Interviewer: The target is a Streptomyces holo-[acyl-carrier-protein] synthase: MRIGVDILEKARFERIAAKDRWIRALFTERELEPISAYSPGRTSEYLAGRFSAKEAIAKVLGVGFLGRMKWRDIEVLRLSPSGKPYVLLHRFARTRANELKVGTVEVSISHQPTVVVAFAVGQRACACGQHGESRHGLAGWSRTGPSDARPAPDTSSGVPGGEPRSARSSISEVFSAT

The starting minibinder is: NLESDYEISDDEFEEIPDSDDVELVRKYYELMKKKLKEFVEEAKSNEKMSYKKFERYYSNLSFFISQIRIMLQALE

Backbone model:
């Protein structure tokens, strides 16, 4: 069993989220899909949580993003309908996990007003191969549409405030629209 | 006095160049990684380095380097 923990001040993440191309370098299209339904505040928390989770997972893998591992090599998706985060490792991240005999990686993300904490656990691959398949075999991340995976909005009125179409072309506008 | 060279104000790491020049960003990235390695080596022998001061500098510089790495990945 391998562990990693990350604490992130949300204000620090806001500098990263200032540019859409940086967000696209950090997150896959699947990771970004849910934010179309989120308020700006929830978008900020969601993305900061996923960023912190990737840092925690990197610690499980014993490598950082300063070398060959890319941020998008780690996906932190949502299980449907629970909304729980679940982890997929691609390319170099998967290769590194295999070298360490890590099968599944699980994360937990907790939010406070100014900080986010992510905790990651890499479980040793079972000789029988059962752990990775039985825990993460849910189909939530394989869906192409966001139709029934909508999380409950946490906005004050329960009515979305703006037009959500392609308004996410600039993540910095989302953070500034509080 | 090398200890004073590691004083970091909160605004020291605010000036990341927003550049489309991948070679310039890569040079800056390598320079900052070298700076971090040198800090870690110096801290090993610095009896005046408190744990809190080490953590603060390391955390701030590491985060700054992470931002530069994101820029590189966006440009490459």
């Amino acid at each position: 069993m391998r562990i990693g923990v990350d604490i992130l001040e949300k204000a620090r993440f806001e500098r990263i989220a200032a540019k859409d191309r940086w967000i696209r370098a950090l997150f896959t299209e699947r990771e970004l899909e849910p934010i179309s339904a989120y308020s700006p505040g929830r978008t900020s928390e969601y993305l900061a949580g996923r960023f912190s989770a990737k840092e925690a997972i990197a610690k499980v893998l014993g490598v950082g993003f300063l070398g060959r591992m890319k941020w998008r090599d780690i996906e932190v998706l949502r299980l449907s309908p629970s909304g729980k985060p679940y982890v997929l490792l691609h390319r170099f991240a998967r290769t590194r996990a295999n070298e360490l005999k890590v099968g599944t990686v699980e994360v937990s993300i907790s939010h406070q007003p100014t900080v986010v904490v992510a905790f990651a656990v890499g479980q040793r691959a079972c000789a029988c191969g059962q752990h990775g398949e039985s825990r993460h075999g849910l189909a939530g991340w394989s869906r192409t549409g966001p139709s029934d995976a909508r999380p409950a909005p946490d906005t004050s009125s329960g009515v979305p405030g703006g037009e959500p179409r392609s308004a996410r072309s600039s993540i910095s506008e989302v953070f500034s629209a509080t | 006095n090398l200890e004073s060279d590691y004083e970091i104000s909160d605004d020291e790491f605010e000036e990341i160049p927003d550049s489309d020049d991948v070679e310039l960003v890569r040079k800056y990235y390598e320079l900052m990684k070298k700076k971090l390695k040198e800090f870690v080596e110096e801290a090993k022998s610095n009896e005046k380095m408190s744990y809190k001061k080490f953590e603060r500098y390391y955390s701030n510089l590491s985060f700054f380097i992470s931002q530069i790495r994101i820029m590189l990945q966006a440009l490459e």

What is the site like?

Designer: Target helices present R12, R15, I16, R21, W22 and W71, beside a loop running from F65 to K70, so hydrophobic and basic side chains mingle. The starting binder has no reliable placement there. Nothing here is measured: the structures are computed, and each effect is judged from the predicted interface.

Interviewer: Neither E15 nor Q73 of the binder has a dependable contact, then. What does E15→Y/Q73→E do?

Designer: The modelled interface deteriorates. The placement stays uncertain, so contacts cannot say why, and the starting design remains the incumbent.

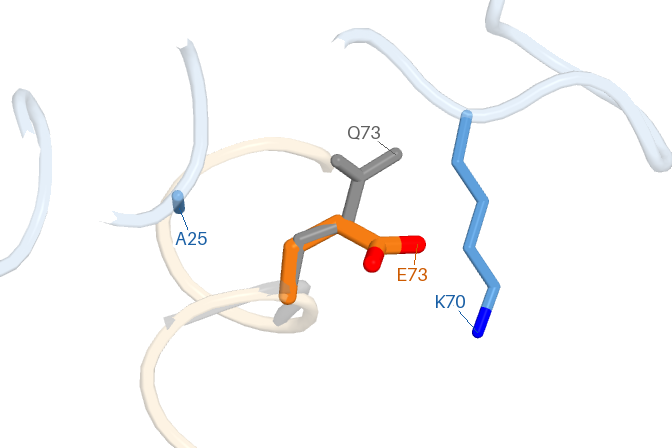
Q73→E near target A25 and K70, with the old side chain in gray, the new one in orange and target residues in blue. In every panel, a dashed line is a polar contact in that particular model; the text goes by what most predictions agree on, which may be fewer bonds.

Interviewer: And S66→T, at another serine or threonine site with no established partner?

Designer: The modelled interface improves greatly, making this mutant the incumbent. The binder now has a credible pose, with T66 resting against target W71 and hydrogen bonding to target S170. Threonine keeps the hydroxyl and adds a methyl, which probably suits a spot offering both an aromatic ring and a polar partner.

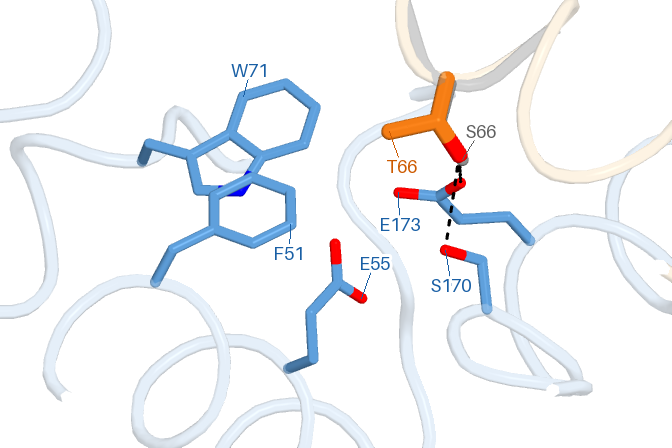
S66→T among target F51, E55, W71, S170 and E173.

Interviewer: Binder Q67 lies against target W22, while Q73 contacts target K70 and W71 and hydrogen bonds to the backbone of F65, M69 and W71. What about Q67→L/Q73→D?

Designer: The pair is predicted to be advantageous and is carried forward. The pose shifts: L67 meets target R15 and I16, and D73 only grazes target A25, K70 and W71. Binder F63 gains target R15, while binder Y29 and I65 engage target L66. Better hydrophobic contact may outweigh the lost hydrogen bonds, though neither edit can take sole credit.

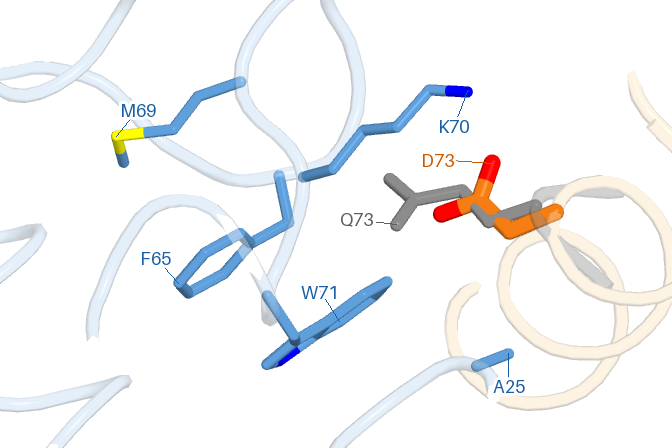
Q73→D with target A25, F65, M69, K70 and W71.

Interviewer: Binder E14 brushes target R15, and I70 nestles among target I16, W22, L26 and W71. How does E14→D/I70→F fare?

Designer: It is predicted to be severely damaging, and the incumbent stands. No trustworthy pose remains. I suspect the phenylalanine ring is too bulky for that hydrophobic hollow, but the aspartate could contribute.

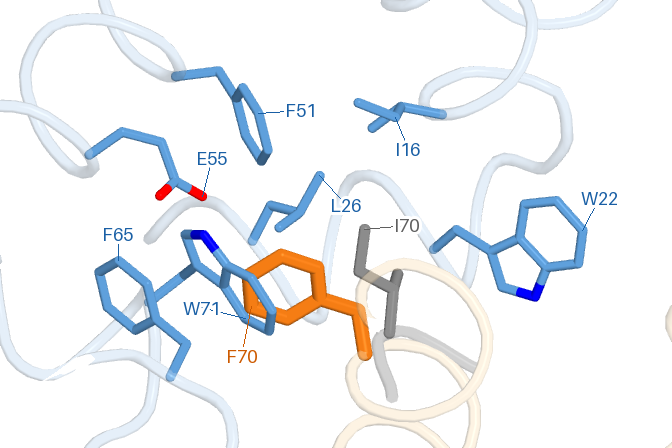
I70→F overlaid among target I16, W22, L26, F51 and W71.

Interviewer: Take A74→G/L75→R. Binder A74 sits against target R21 and W22, and L75 just reaches R21.

Designer: The modelled interface deteriorates sharply, so both edits are dropped. G74 only skims target R21 and A25, and R75 puts a positive charge beside R21. Binder D20 loses its salt bridge to R21, and L67 loses target R15, although D73 gains a bridge to target K70. Charge repulsion, the missing methyl and glycine's weak helix preference are all plausible causes.

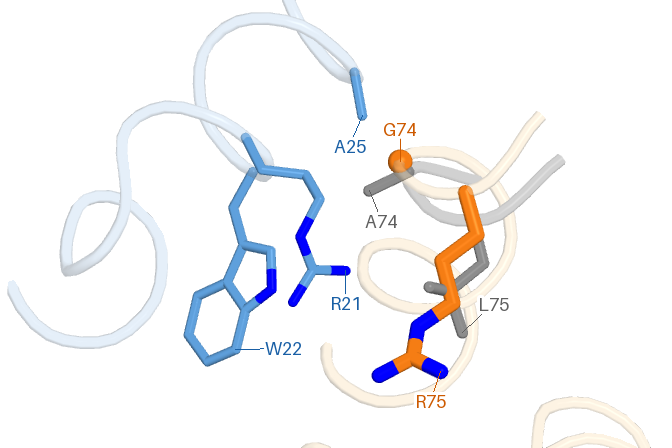
A74→G/L75→R beside target R21, W22 and A25.

Interviewer: Binder K33 makes glancing contact with target L66. What happens with K33→L?

Designer: That edit is predicted to be damaging and is not kept. L33 does settle against L66, but the pose moves. Binder R69 loses its hydrogen bond to the backbone of target M69 and approaches the like-charged target K70, which D73 now pairs with. The local gain may cost a better fit along the loop.

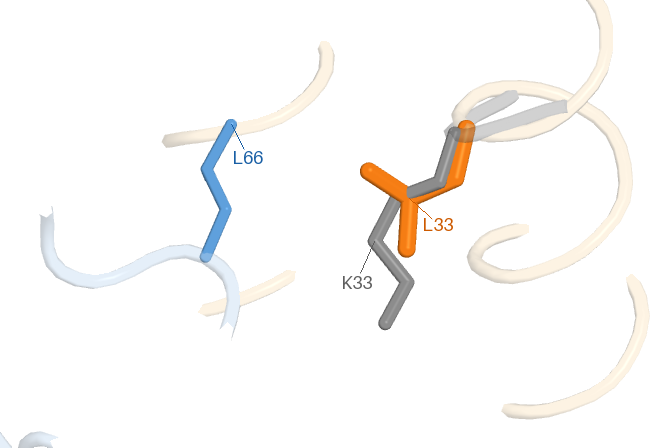
K33→L next to target L66.

Interviewer: The backbone of binder F13 hydrogen bonds to target R15, which E14 grazes. And F13→V/E14→L?

Designer: The modelled interface holds about level, leaving the incumbent in place. V13 lightly touches R15, and L14 leans on it. Position 14 apparently needs no acid, which adds to my suspicion of I70→F in the earlier pair.

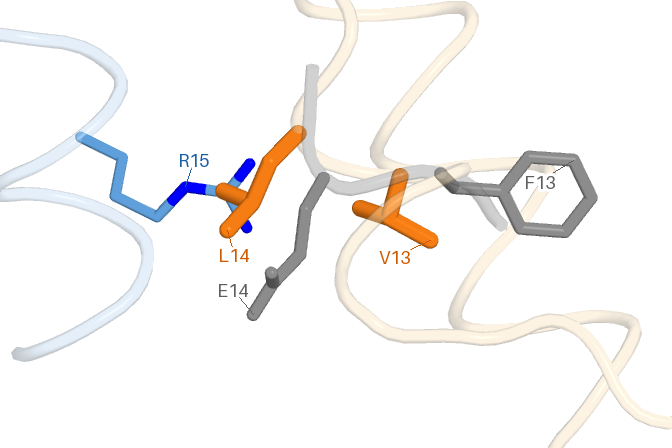
F13→V/E14→L beside target R15.

Interviewer: Binder F63 covers target R12, R15 and I16. Binder R69 lies on target W71 and hydrogen bonds to the backbone of F65, L66, G67 and M69. What comes of F63→W/R69→K?

Designer: These edits are predicted to be tolerated, but are not adopted. In a shifted pose, W63 contacts target L8, R12 and F51. K69 keeps the backbone bond to target F65, touches F65 and L66, and sits near the positive K70. Binder E14 gains a salt bridge to target R15, and L67 trades R15 for W22. Keeping an aromatic and a long basic side chain may let gains offset losses.

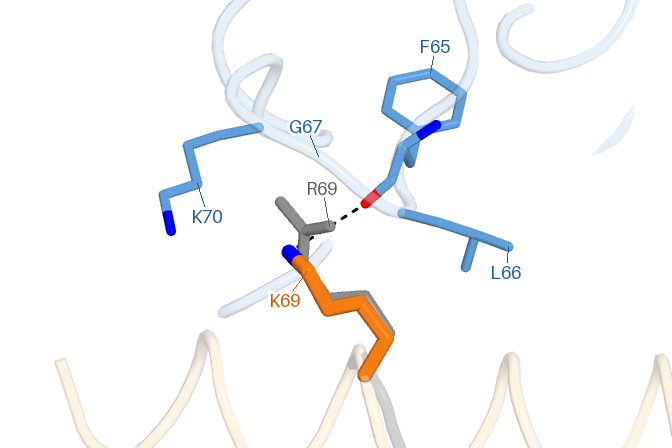
R69→K along target F65, L66, G67 and K70.

Interviewer: Binder Y29 touches target L66 and hydrogen bonds to its backbone, and I70 occupies its hydrophobic hollow. What of Y29→F/I70→T?

Designer: A steep deterioration of the modelled interface rules this mutant out. Its placement becomes unreliable. Phenylalanine lacks tyrosine's hydrogen-bonding hydroxyl, while threonine brings a smaller, polar group into the hollow. Either could be responsible.

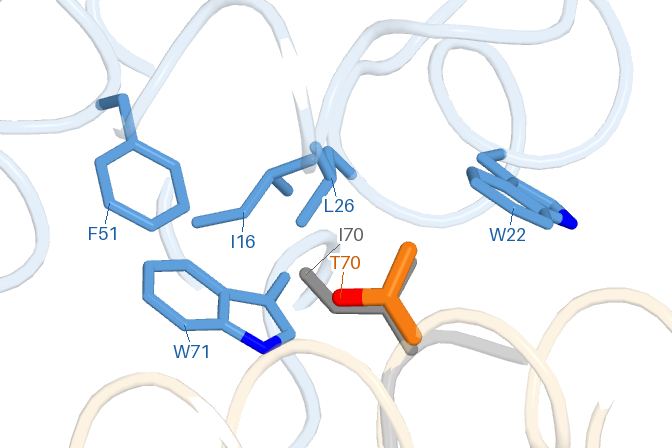
I70→T amid target I16, W22, L26, F51 and W71.

Interviewer: What does F63→P do, where the binder's ring spans target R12, R15 and I16?

Designer: It is predicted to be highly damaging, so F63 stays. The binder no longer docks convincingly. Proline removes the broad aromatic surface that tryptophan preserved, and probably disrupts the helix carrying much of the interface.

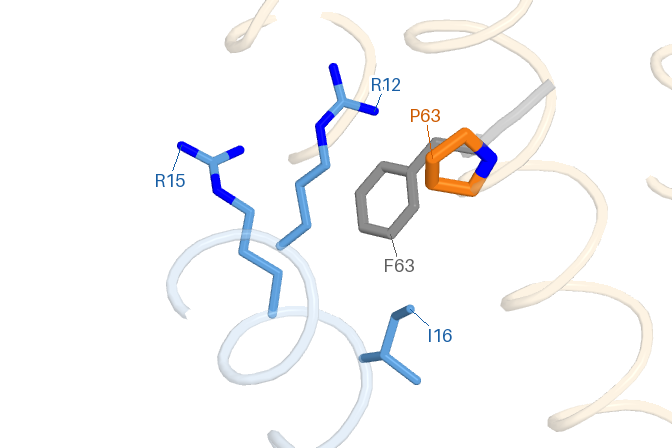
F63→P facing target R12, R15 and I16.

Interviewer: Binder I65 rests on target L66, and L75 is at the edge of target R21. How about I65→S/L75→E?

Designer: The modelled interface deteriorates badly, and the incumbent is unchanged. There is no dependable pose to inspect. Losing hydrophobic cover for L66 is a likely cause. However, both mutants that put a charge at binder position 75 fare poorly, so that leucine may matter too.

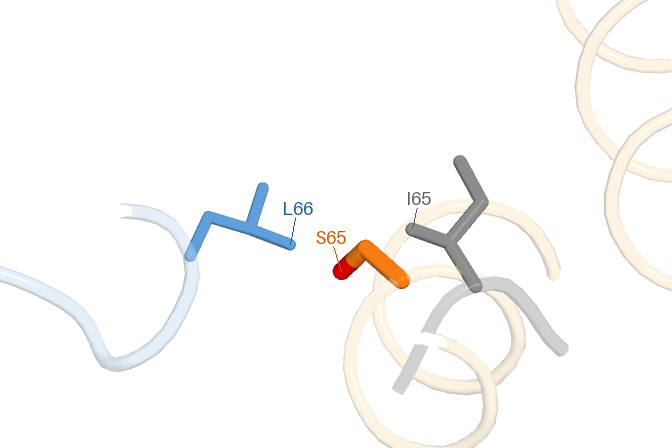
I65→S beside target L66.

Interviewer: Binder T66 and R69 both contact target W71, and R69 also grips the loop backbone. What is the effect of T66→L/R69→W?

Designer: Heavy damage is predicted, and neither edit survives. The pose becomes uncertain. Leucine may crowd a spot that suits threonine, and tryptophan cannot reproduce arginine's fan of hydrogen bonds, but their effects cannot be separated.

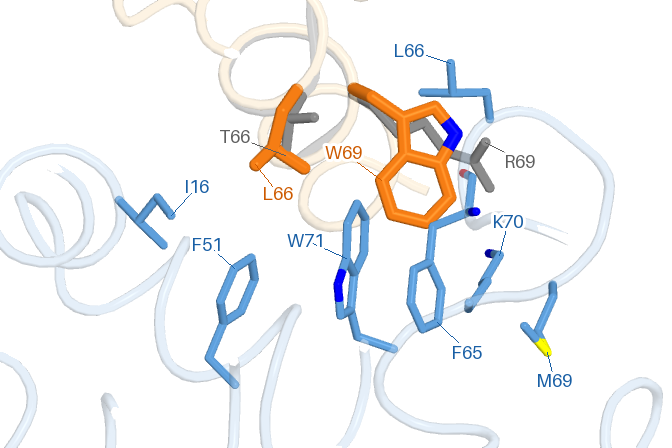
T66→L/R69→W overlaid near target F65, L66, M69, K70 and W71.

Interviewer: Binder D18 forms a salt bridge with target R21, while S62 has no consistent partner. And D18→E/S62→K?

Designer: The modelled interface improves, giving a new incumbent. The longer E18 pairs with target K19 instead, K62 still has no regular contact, and binder R69 loses its backbone bond to target L66. These contacts do not clearly explain the gain. Both new residues favor helices more than the old ones, which might help.

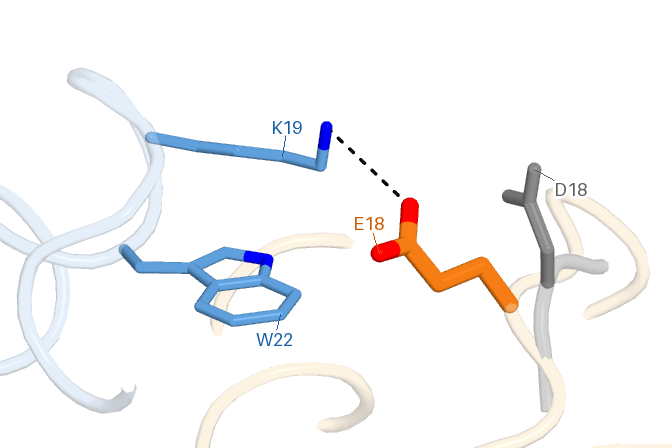
D18→E near target K19 and W22.

Interviewer: Binder F13 now only brushes target R15, and P17 has no lasting contact. What follows from F13→L/P17→L?

Designer: This mutant is predicted to be advantageous and takes over as incumbent. L13 still skims R15, while L17 lies against target W22. Binder D10 gains a salt bridge to R15, and R69 regains its bond to target L66. Binder E14 loses a backbone bond to R15, and E18 and D20 lose their bridges to target K19 and R21. Covering W22 and removing a helical proline seem the likeliest benefits, though position 17 is not tested alone.

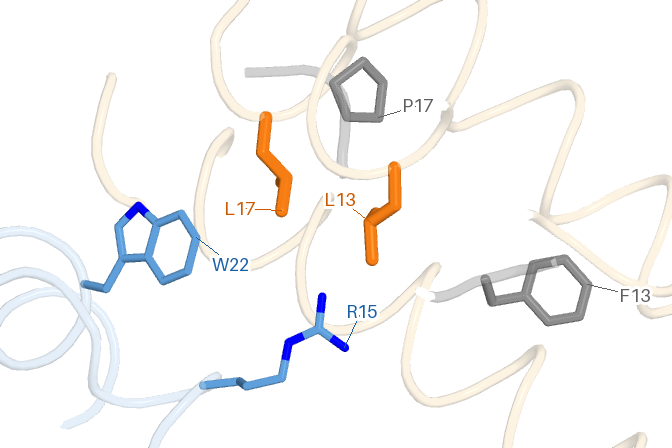
F13→L/P17→L with target R15 and W22.

Interviewer: Binder E55 has no persistent target contact. What about E55→L?

Designer: It is predicted to be tolerated, with no real gain, so E55 stays. L55 finds no steady partner either, which probably explains the indifference.

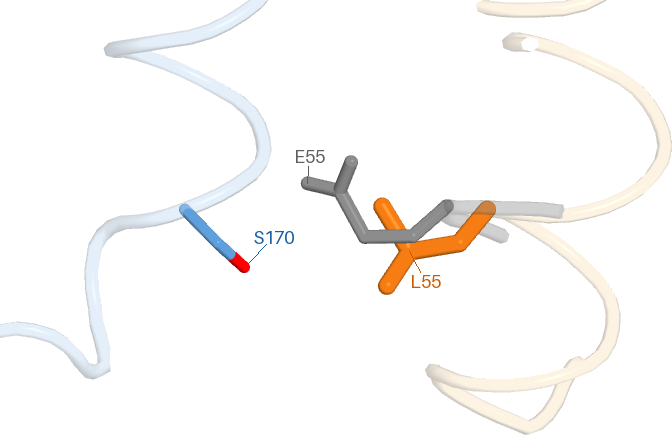
E55→L with target S170.

Interviewer: Which design is best overall?

Designer: The one carrying F13→L/P17→L/D18→E/S62→K/S66→T/Q67→L/Q73→D. Its modelled interface is confident and greatly improved over the start: NLESDYEISDDELEEILESDDVELVRKYYELMKKKLKEFVEEAKSNEKMSYKKFERYYSNLKFFITLIRIMLDALE

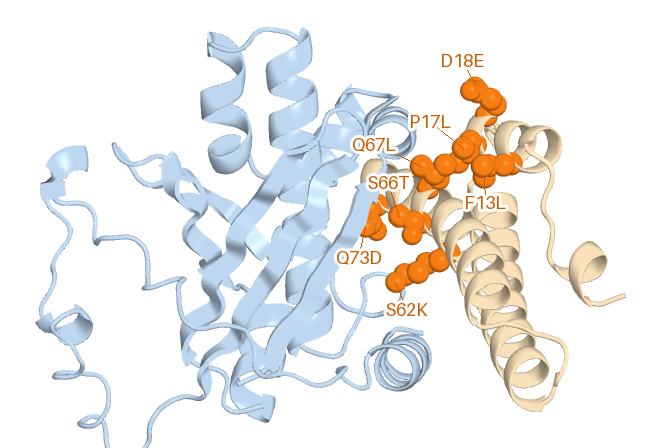
The final complex, with the target in pale blue, the binder in pale orange and side chains that differ from the start as orange spheres.

Interviewer: What does this target want from a binder?

Designer: The predictions favor a helix presenting an aromatic at 63 and leucine at 67 toward target R15 and I16. They favor threonine at 66 against target W71, the clearest single-edit gain, and isoleucine at 70 among target I16, W22, L26 and W71. Binder L17, M71 and A74 add nonpolar cover for target W22.

The target loop appears to want backbone hydrogen bonds from binder Y29, K33 and a long basic residue at 69, with I65 against target L66. At the rim, binder D10 pairs with target R15, and D73 and E76 with target K70, although individual salt bridges come and go without tracking the outcome.

The predictions argue against proline at 63 and leucine at 33. On the weaker evidence of paired edits, they also discourage larger or polar residues at 70, bulky hydrophobic replacements at 66 and 69, serine at 65, glycine at 74 and charge at 75.